# Fitting a minibinder to a replication protein A subunit

How can a small protein cover a mostly nonpolar surface while accommodating the charges around it? This site, on the replication protein A 14 kDa subunit-like protein from Centruroides, mixes leucine, methionine and aromatic side chains with acidic and basic ones. A binder must match both its shape and its chemistry.

Target sequence: MDGYSNQTTKYRINGTLLPQYQGKNVCLLGYVIQRDPNGMSFKLKASDNQIVVIQMKEPIQDSLEGLVEVQGTVTPRNSVLCDHYIEFPTDMASNFDANLYNEAVQLMARYPNYYITF

Starting binder, 71 residues: RKYRAVVTFDDDGDEPEEIRRVPTRLAEQLVSILNDIDDEEDFLIAFDQAQSIMADINPGGNIRLRLVPIQ

Folding the sequences together gives this model.
Amino acid sequence: MDGYSNQTTKYRINGTLLPQYQGKNVCLLGYVIQRDPNGMSFKLKASDNQIVVIQMKEPIQDSLEGLVEVQGTVTPRNSVLCDHYIEFPTDMASNFDANLYNEAVQLMARYPNYYITF
Amino acid sequence: RKYRAVVTFDDDGDEPEEIRRVPTRLAEQLVSILNDIDDEEDFLIAFDQAQSIMADINPGGNIRLRLVPIQ
Repeated sequence: MDGYSNQTTKYRINGTLLPQYQGKNVCLLGYVIQRDPNGMSFKLKASDNQIVVIQMKEPIQDSLEGLVEVQGTVTPRNSVLCDHYIEFPTDMASNFDANLYNEAVQLMARYPNYYITF
Repeated sequence: RKYRAVVTFDDDGDEPEEIRRVPTRLAEQLVSILNDIDDEEDFLIAFDQAQSIMADINPGGNIRLRLVPIQ
């Protein structure tokens, strides 16, 4: 089943999929483009090159750049309210094949019964 | 660096070919990236992150990233 009653379900998505996941917990991988000066939001270029606003619950206190994985909830405005994020090492960020990763994301969306994660 | 990353494969299940093909390609690319990382700490962090990605895109577990000693 789709599992839409399960709040612990995490969906690995790209920017195009955001409208379909409003209110759900998602994992969004991408490159940091821009940080707001107040540290309460930043923009992430997702694996499909869509620009996504990431909203923070607490101000960012460290530098934030490169390849980042955000876990959070999709808002009604199609931003992601960040629960936490993980920065990838610079060497991995520099060589990461975002297009191939995006193919995997699209595959997961095509086969939801196979990829439902709890 | 004390380890290199490799991809290992278990026997095939009943999965559609495309469900296997894309995760296999991604695992191979991740291993290639990992093995170009010189710093041990960065390598191990990146390996853990790559495993997390693979756990999501290959829930059947037939495609695995492993560490092998460099000797």

Every structure and binding verdict here is computed, and none has been measured. Each round makes a swap in the binder and compares it with the working design, the best so far.

## The binder's helices

Round 1. What does Q29Y do in helix 1?

Prediction: The swap is predicted to be harmless, with no gain. Glutamine rests on target L100, while tyrosine also reaches N95, F96 and D97 and hydrogen-bonds to the N95 backbone. The broader contact brings no advantage, so Q29 stays.

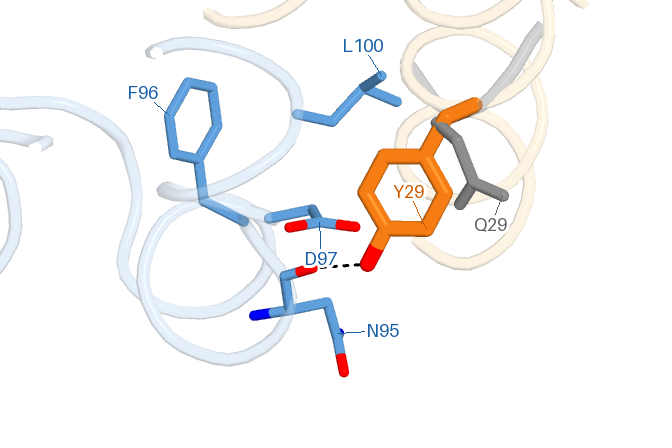
Q29Y beside target N95, F96, D97 and L100, with the old side chain gray, the new one orange and the target's residues blue. In every panel, a dashed line is a polar contact in that particular model; the text follows the consensus of the predictions, so the two can differ.

Round 2. How does A50K fare in helix 2?

Prediction: The variant is far less likely to bind, by the model. Alanine only grazes target M92. Lysine presses against it, probably forcing a long, charged side chain into a tight nonpolar space, and contacts with target D91, L107 and Y111 are lost elsewhere.

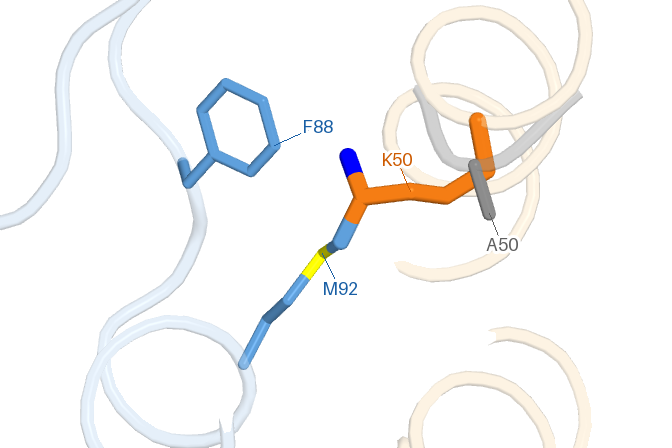
A50K with target F88 and M92.

Round 3. What follows from I33A in helix 1?

Prediction: Predicted affinity is higher. Alanine keeps isoleucine's contacts with target M92 and N95. Binder L34 and I37 now reach M92 too, although I37 leaves target D91. The smaller side chain may let the helix settle around the methionine. I33A enters the working design.

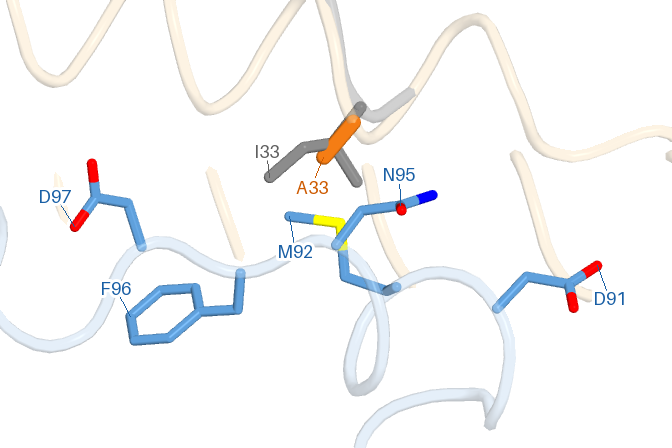
I33A with target D91, M92, N95, F96 and D97.

Round 4. Does Q29T, in helix 1, change anything?

Prediction: Predicted affinity holds about level. In the working design, glutamine now hydrogen-bonds to the backbone of target N95 and D97 and touches D97 and L100. Threonine keeps only the L100 contact, suggesting that those bonds are dispensable. Q29 remains.

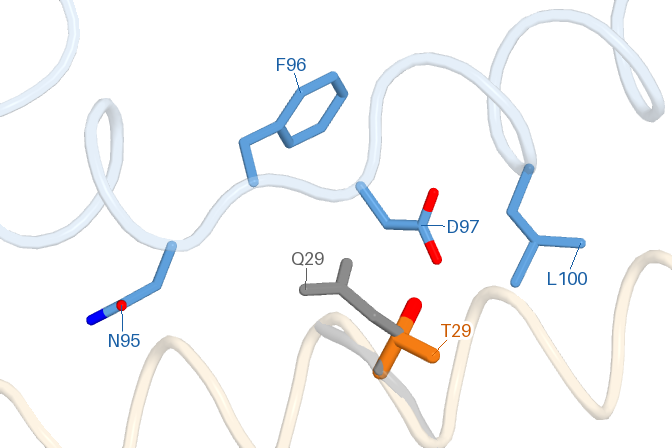
Q29T with target N95, F96, D97 and L100.

## The loops and neighboring helix positions

Round 5. What about P59G, in the loop after helix 2?

Prediction: The variant is about as likely to bind, by the model. Proline lies against target Y114 and Y115, which glycine hardly reaches. Binder P16 and I19 pick up contacts with these tyrosines, perhaps compensating. The swap is not kept.

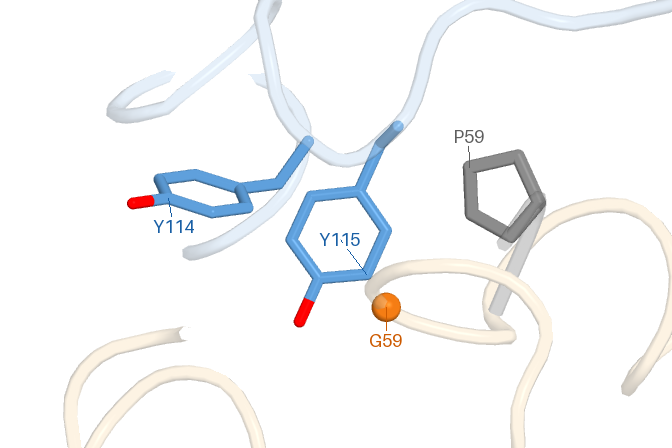
P59G with target Y114 and Y115, the old binder overlaid on the new pose.

Round 6. How does helix 1 respond to L34W?

Prediction: This is a poorer predicted binder. Both side chains touch target M92, so the large ring finds no new partner. Farther away, binder E18 and P23 leave target L107, and E18 loses a salt bridge to target R110. Despite gains elsewhere, the bulk may shift the helix unfavorably.

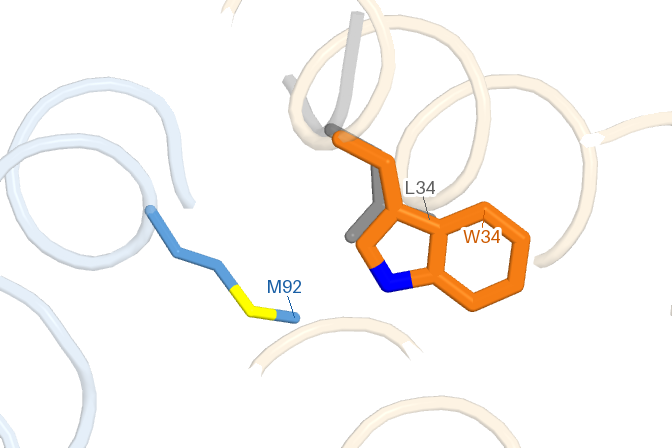
L34W with target M92.

Round 7. What happens with the loop swap P59L?

Prediction: Predicted affinity is essentially unchanged. Leucine covers target Y114 and Y115 as proline does. Taken with the glycine result, this suggests that the loop needs neither proline's rigidity nor a particular size here. P59 stays.

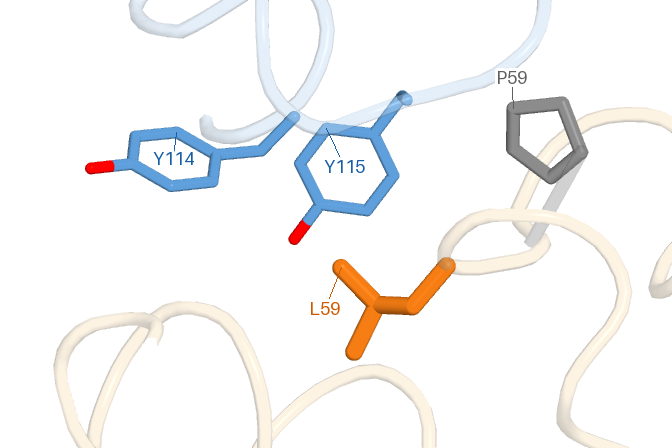
P59L with target Y114 and Y115, the old binder overlaid on the new pose.

Round 8. What does P16E do in the loop before helix 1?

Prediction: By the model, the swap is harmless but no help. Proline touches target Y111, whereas glutamate has no lasting partner. Its charge can probably stay in water at this edge. P16 is retained.

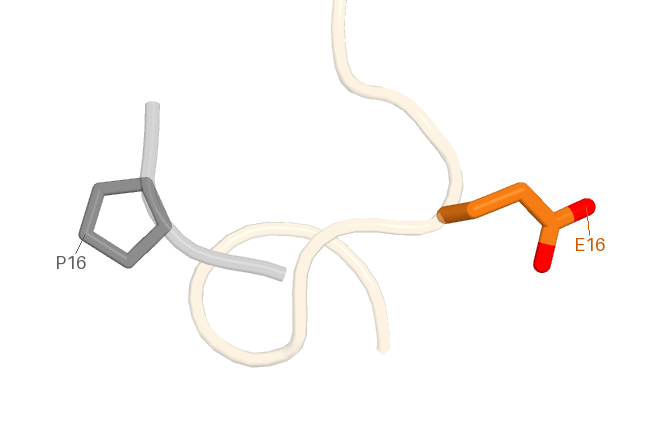
P16E, with the old binder overlaid on the new pose and no target residue near enough to draw.

Round 9. How does Q49I fare in helix 2?

Prediction: This is an equally good predicted binder. Isoleucine preserves glutamine's packing against target I86 and F88 but cannot make its hydrogen bond to the E87 backbone. Nonpolar contact seems sufficient, though Q49 stays.

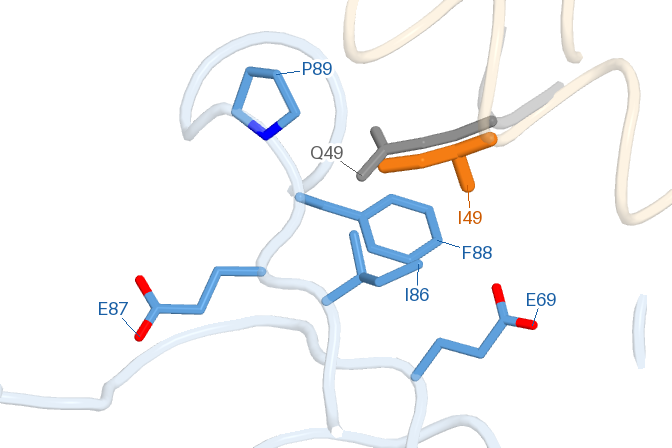
Q49I with target E69, I86, E87, F88 and P89.

Round 10. What comes of I37F, in the loop between the helices?

Prediction: Predicted affinity stays about the same. Isoleucine touches target M92, and phenylalanine extends that contact to P89 and D91. The ring appears to fit without adding anything useful, and it is not adopted.

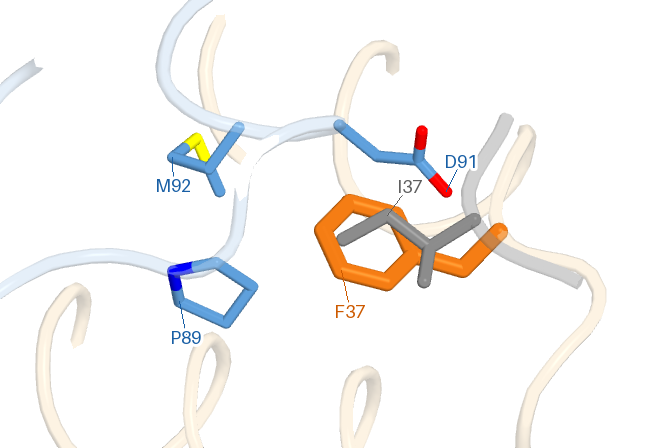
I37F with target P89, D91 and M92.

Round 11. Does I19V matter in helix 1?

Prediction: The swap is predicted to be neutral. Valine retains isoleucine's contacts with target Y111 and Y114 and adds Y115. A shorter nonpolar side chain apparently serves these rings just as well. I19 remains.

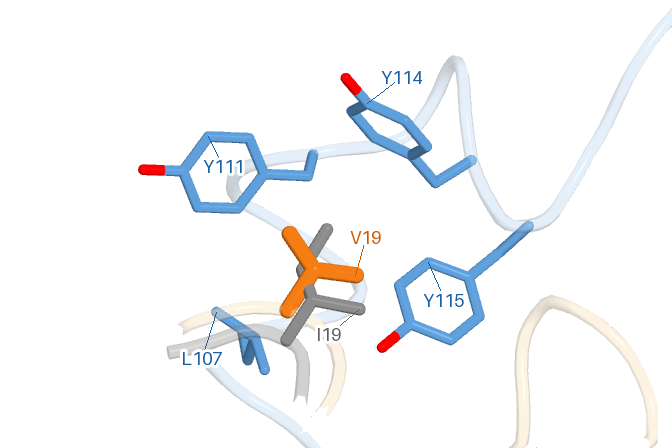
I19V with target L107, Y111, Y114 and Y115.

Round 12. What does the connecting loop make of I37Y?

Prediction: Predicted affinity is lower. Isoleucine touches only target M92, while tyrosine also meets P89 and D91 and hydrogen-bonds to the P89 and M92 backbone. Binder A46, meanwhile, loses M92. Since phenylalanine is tolerated, the hydroxyl is the likely cause: its bonds may not repay the cost of leaving water.

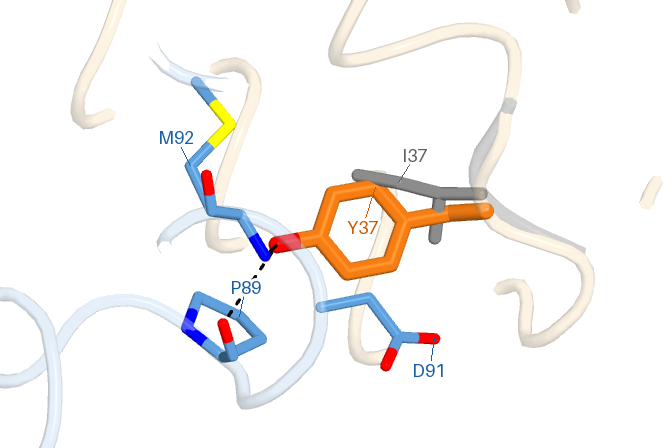
I37Y with target P89, D91 and M92.

## The helix faces and their ends

Round 13. What is the effect of A46Y in helix 2?

Prediction: The swap is predicted to be very harmful. Alanine nestles against target P89 and M92. Tyrosine keeps P89 but trades M92 for E87 and F88, hydrogen-bonding to the E87 backbone. Helix 1 also loses contacts with target L100, E103 and L107, so the ring may be wedging the proteins apart.

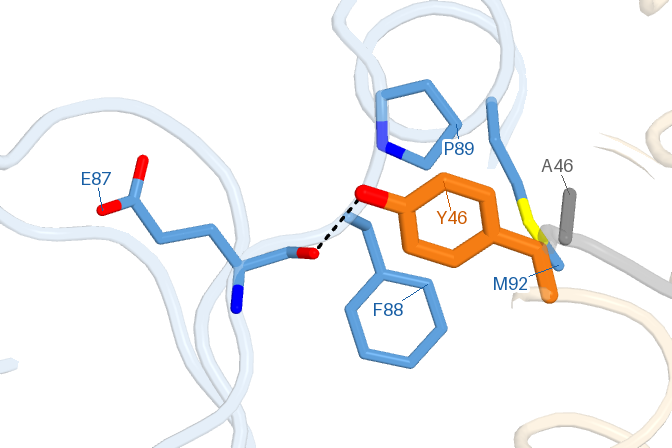
A46Y with target E87, F88, P89 and M92.

Round 14. How does L30P fare in helix 1?

Prediction: This is a much poorer predicted binder. Leucine rests on target F96, but the proline variant yields no reliable placement, so its contacts cannot be read. Proline lacks the backbone NH that a helix needs and may both distort the helix and remove useful packing.

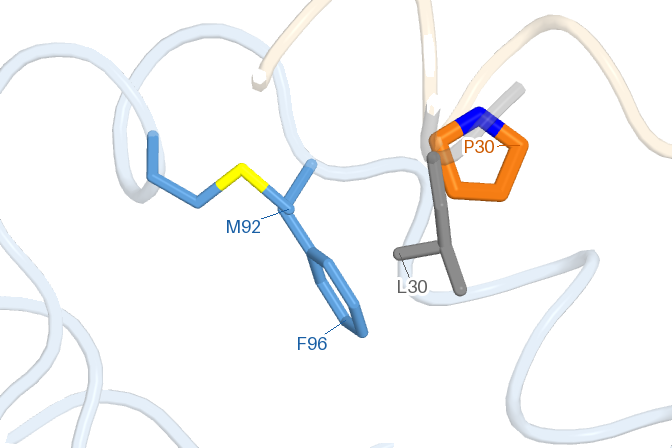
L30P with target M92 and F96, the variant overlaid on the earlier design's pose.

Round 15. What follows from I19Y in helix 1?

Prediction: The model finds binding about equally likely. Tyrosine keeps isoleucine's contact with target Y114, exchanges Y111 for Y115, and hydrogen-bonds to Y115 through its own backbone. Like the valine result, this suggests an accommodating position. The working design is unchanged.

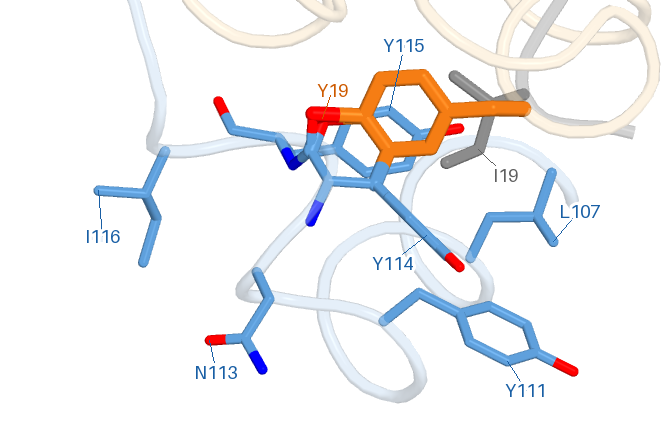
I19Y with target L107, Y111, N113, Y114, Y115 and I116.

Round 16. And L30K, in the same helix?

Prediction: Predicted affinity is far lower. Leucine's contact with target F96 disappears, and lysine finds no stable replacement. Lysine suits helices well, so the proline result probably reflects more than backbone strain. Both swaps remove a nonpolar side chain that fits against the ring.

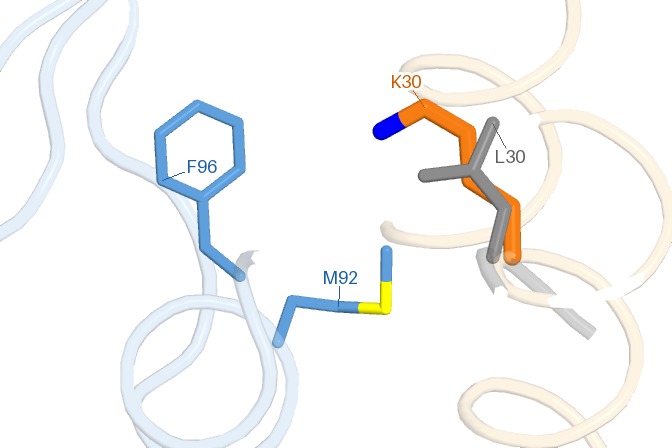
L30K with target M92 and F96.

Round 17. What does Q29N do in helix 1?

Prediction: Predicted affinity barely moves. Asparagine keeps glutamine's hydrogen bonds to the target N95 and D97 backbone and its D97 contact, but lets go of L100. None of the swaps here suggests a strong preference, and Q29 stays.

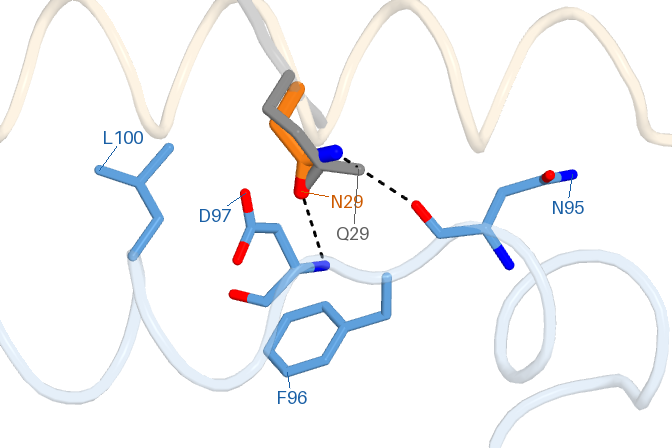
Q29N with target N95, F96, D97 and L100.

Round 18. What about N58M, just beyond helix 2?

Prediction: The swap is predicted to make no real difference. Asparagine skims target Y114 and Y115, and methionine only brushes Y115. With so little to touch, a more hydrophobic side chain probably has little to offer. N58 remains.

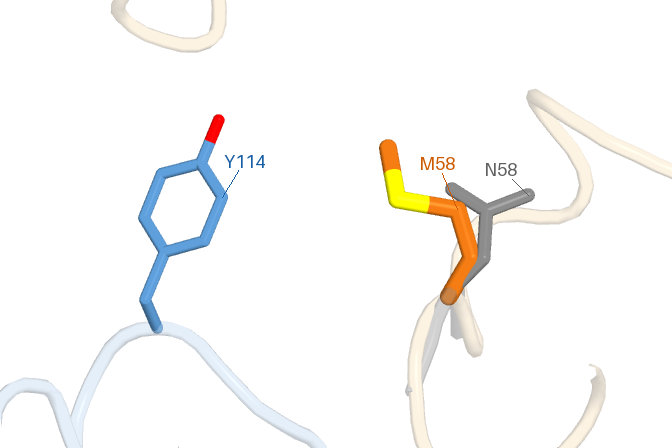
N58M with target Y114.

Round 19. How does I57L fare at the end of helix 2?

Prediction: The swap is predicted to be helpful. Isoleucine touches target A104 and M108, and its backbone hydrogen-bonds to Y115. Leucine loses that bond but extends the packing to target R12, Y101 and V105. New hydrogen bonds also join binder S52 to target R12 and the binder G60 backbone to that of target Y114, though helix 1 gives up some contacts. Branching farther from the backbone may let leucine fill this hollow better. I57L is kept.

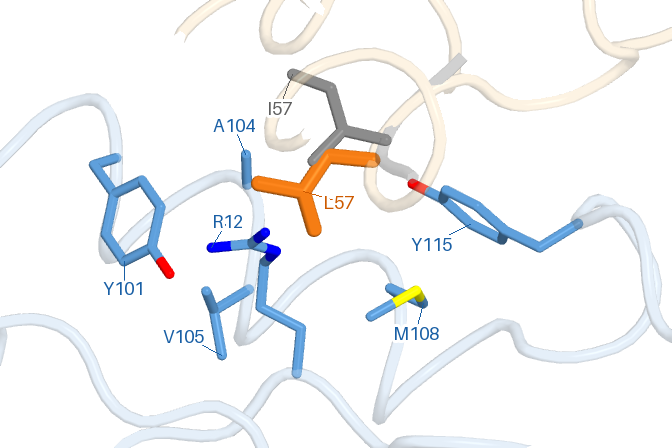
I57L with target R12, Y101, A104, V105, M108 and Y115.

## The whole interface

The best design carries I33A/I57L. It is a far better predicted binder than the start, and its interface is modelled with confidence.

Final sequence: RKYRAVVTFDDDGDEPEEIRRVPTRLAEQLVSALNDIDDEEDFLIAFDQAQSIMADLNPGGNIRLRLVPIQ

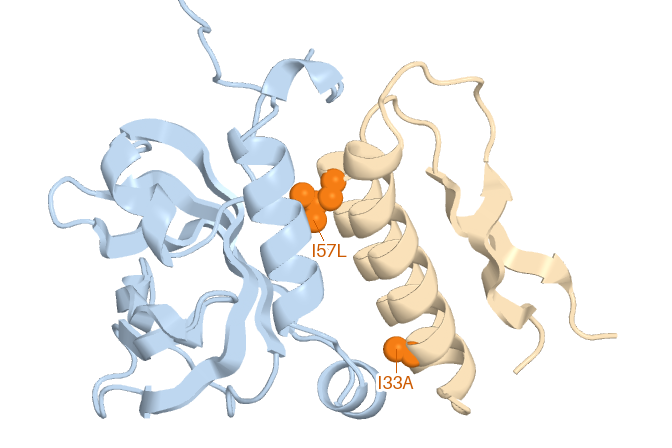
The final complex, with the target pale blue, the binder pale orange and the changed side chains as orange spheres.

The predictions favor a closely fitted nonpolar core. Binder position 30 suits leucine against target F96 and M92, and position 57 prefers leucine to isoleucine among target Y101, A104, V105 and M108. Around target M92, they favor alanine at binder positions 33, 46 and 50, with leucine at 34 and isoleucine or phenylalanine at 37.

Binder L26 and I53 also cover target Y101, and binder D56 forms salt bridges with target K10 and R12, but their importance is untested. Binder positions 16, 19, 29, 49, 58 and 59 tolerate the swaps tried.

The predictions argue against lysine at 30 or 50, proline at 30, tryptophan at 34, and tyrosine at 37 or 46. They favor a snug fit near target M92 over added bulk, even when that bulk brings new hydrogen bonds.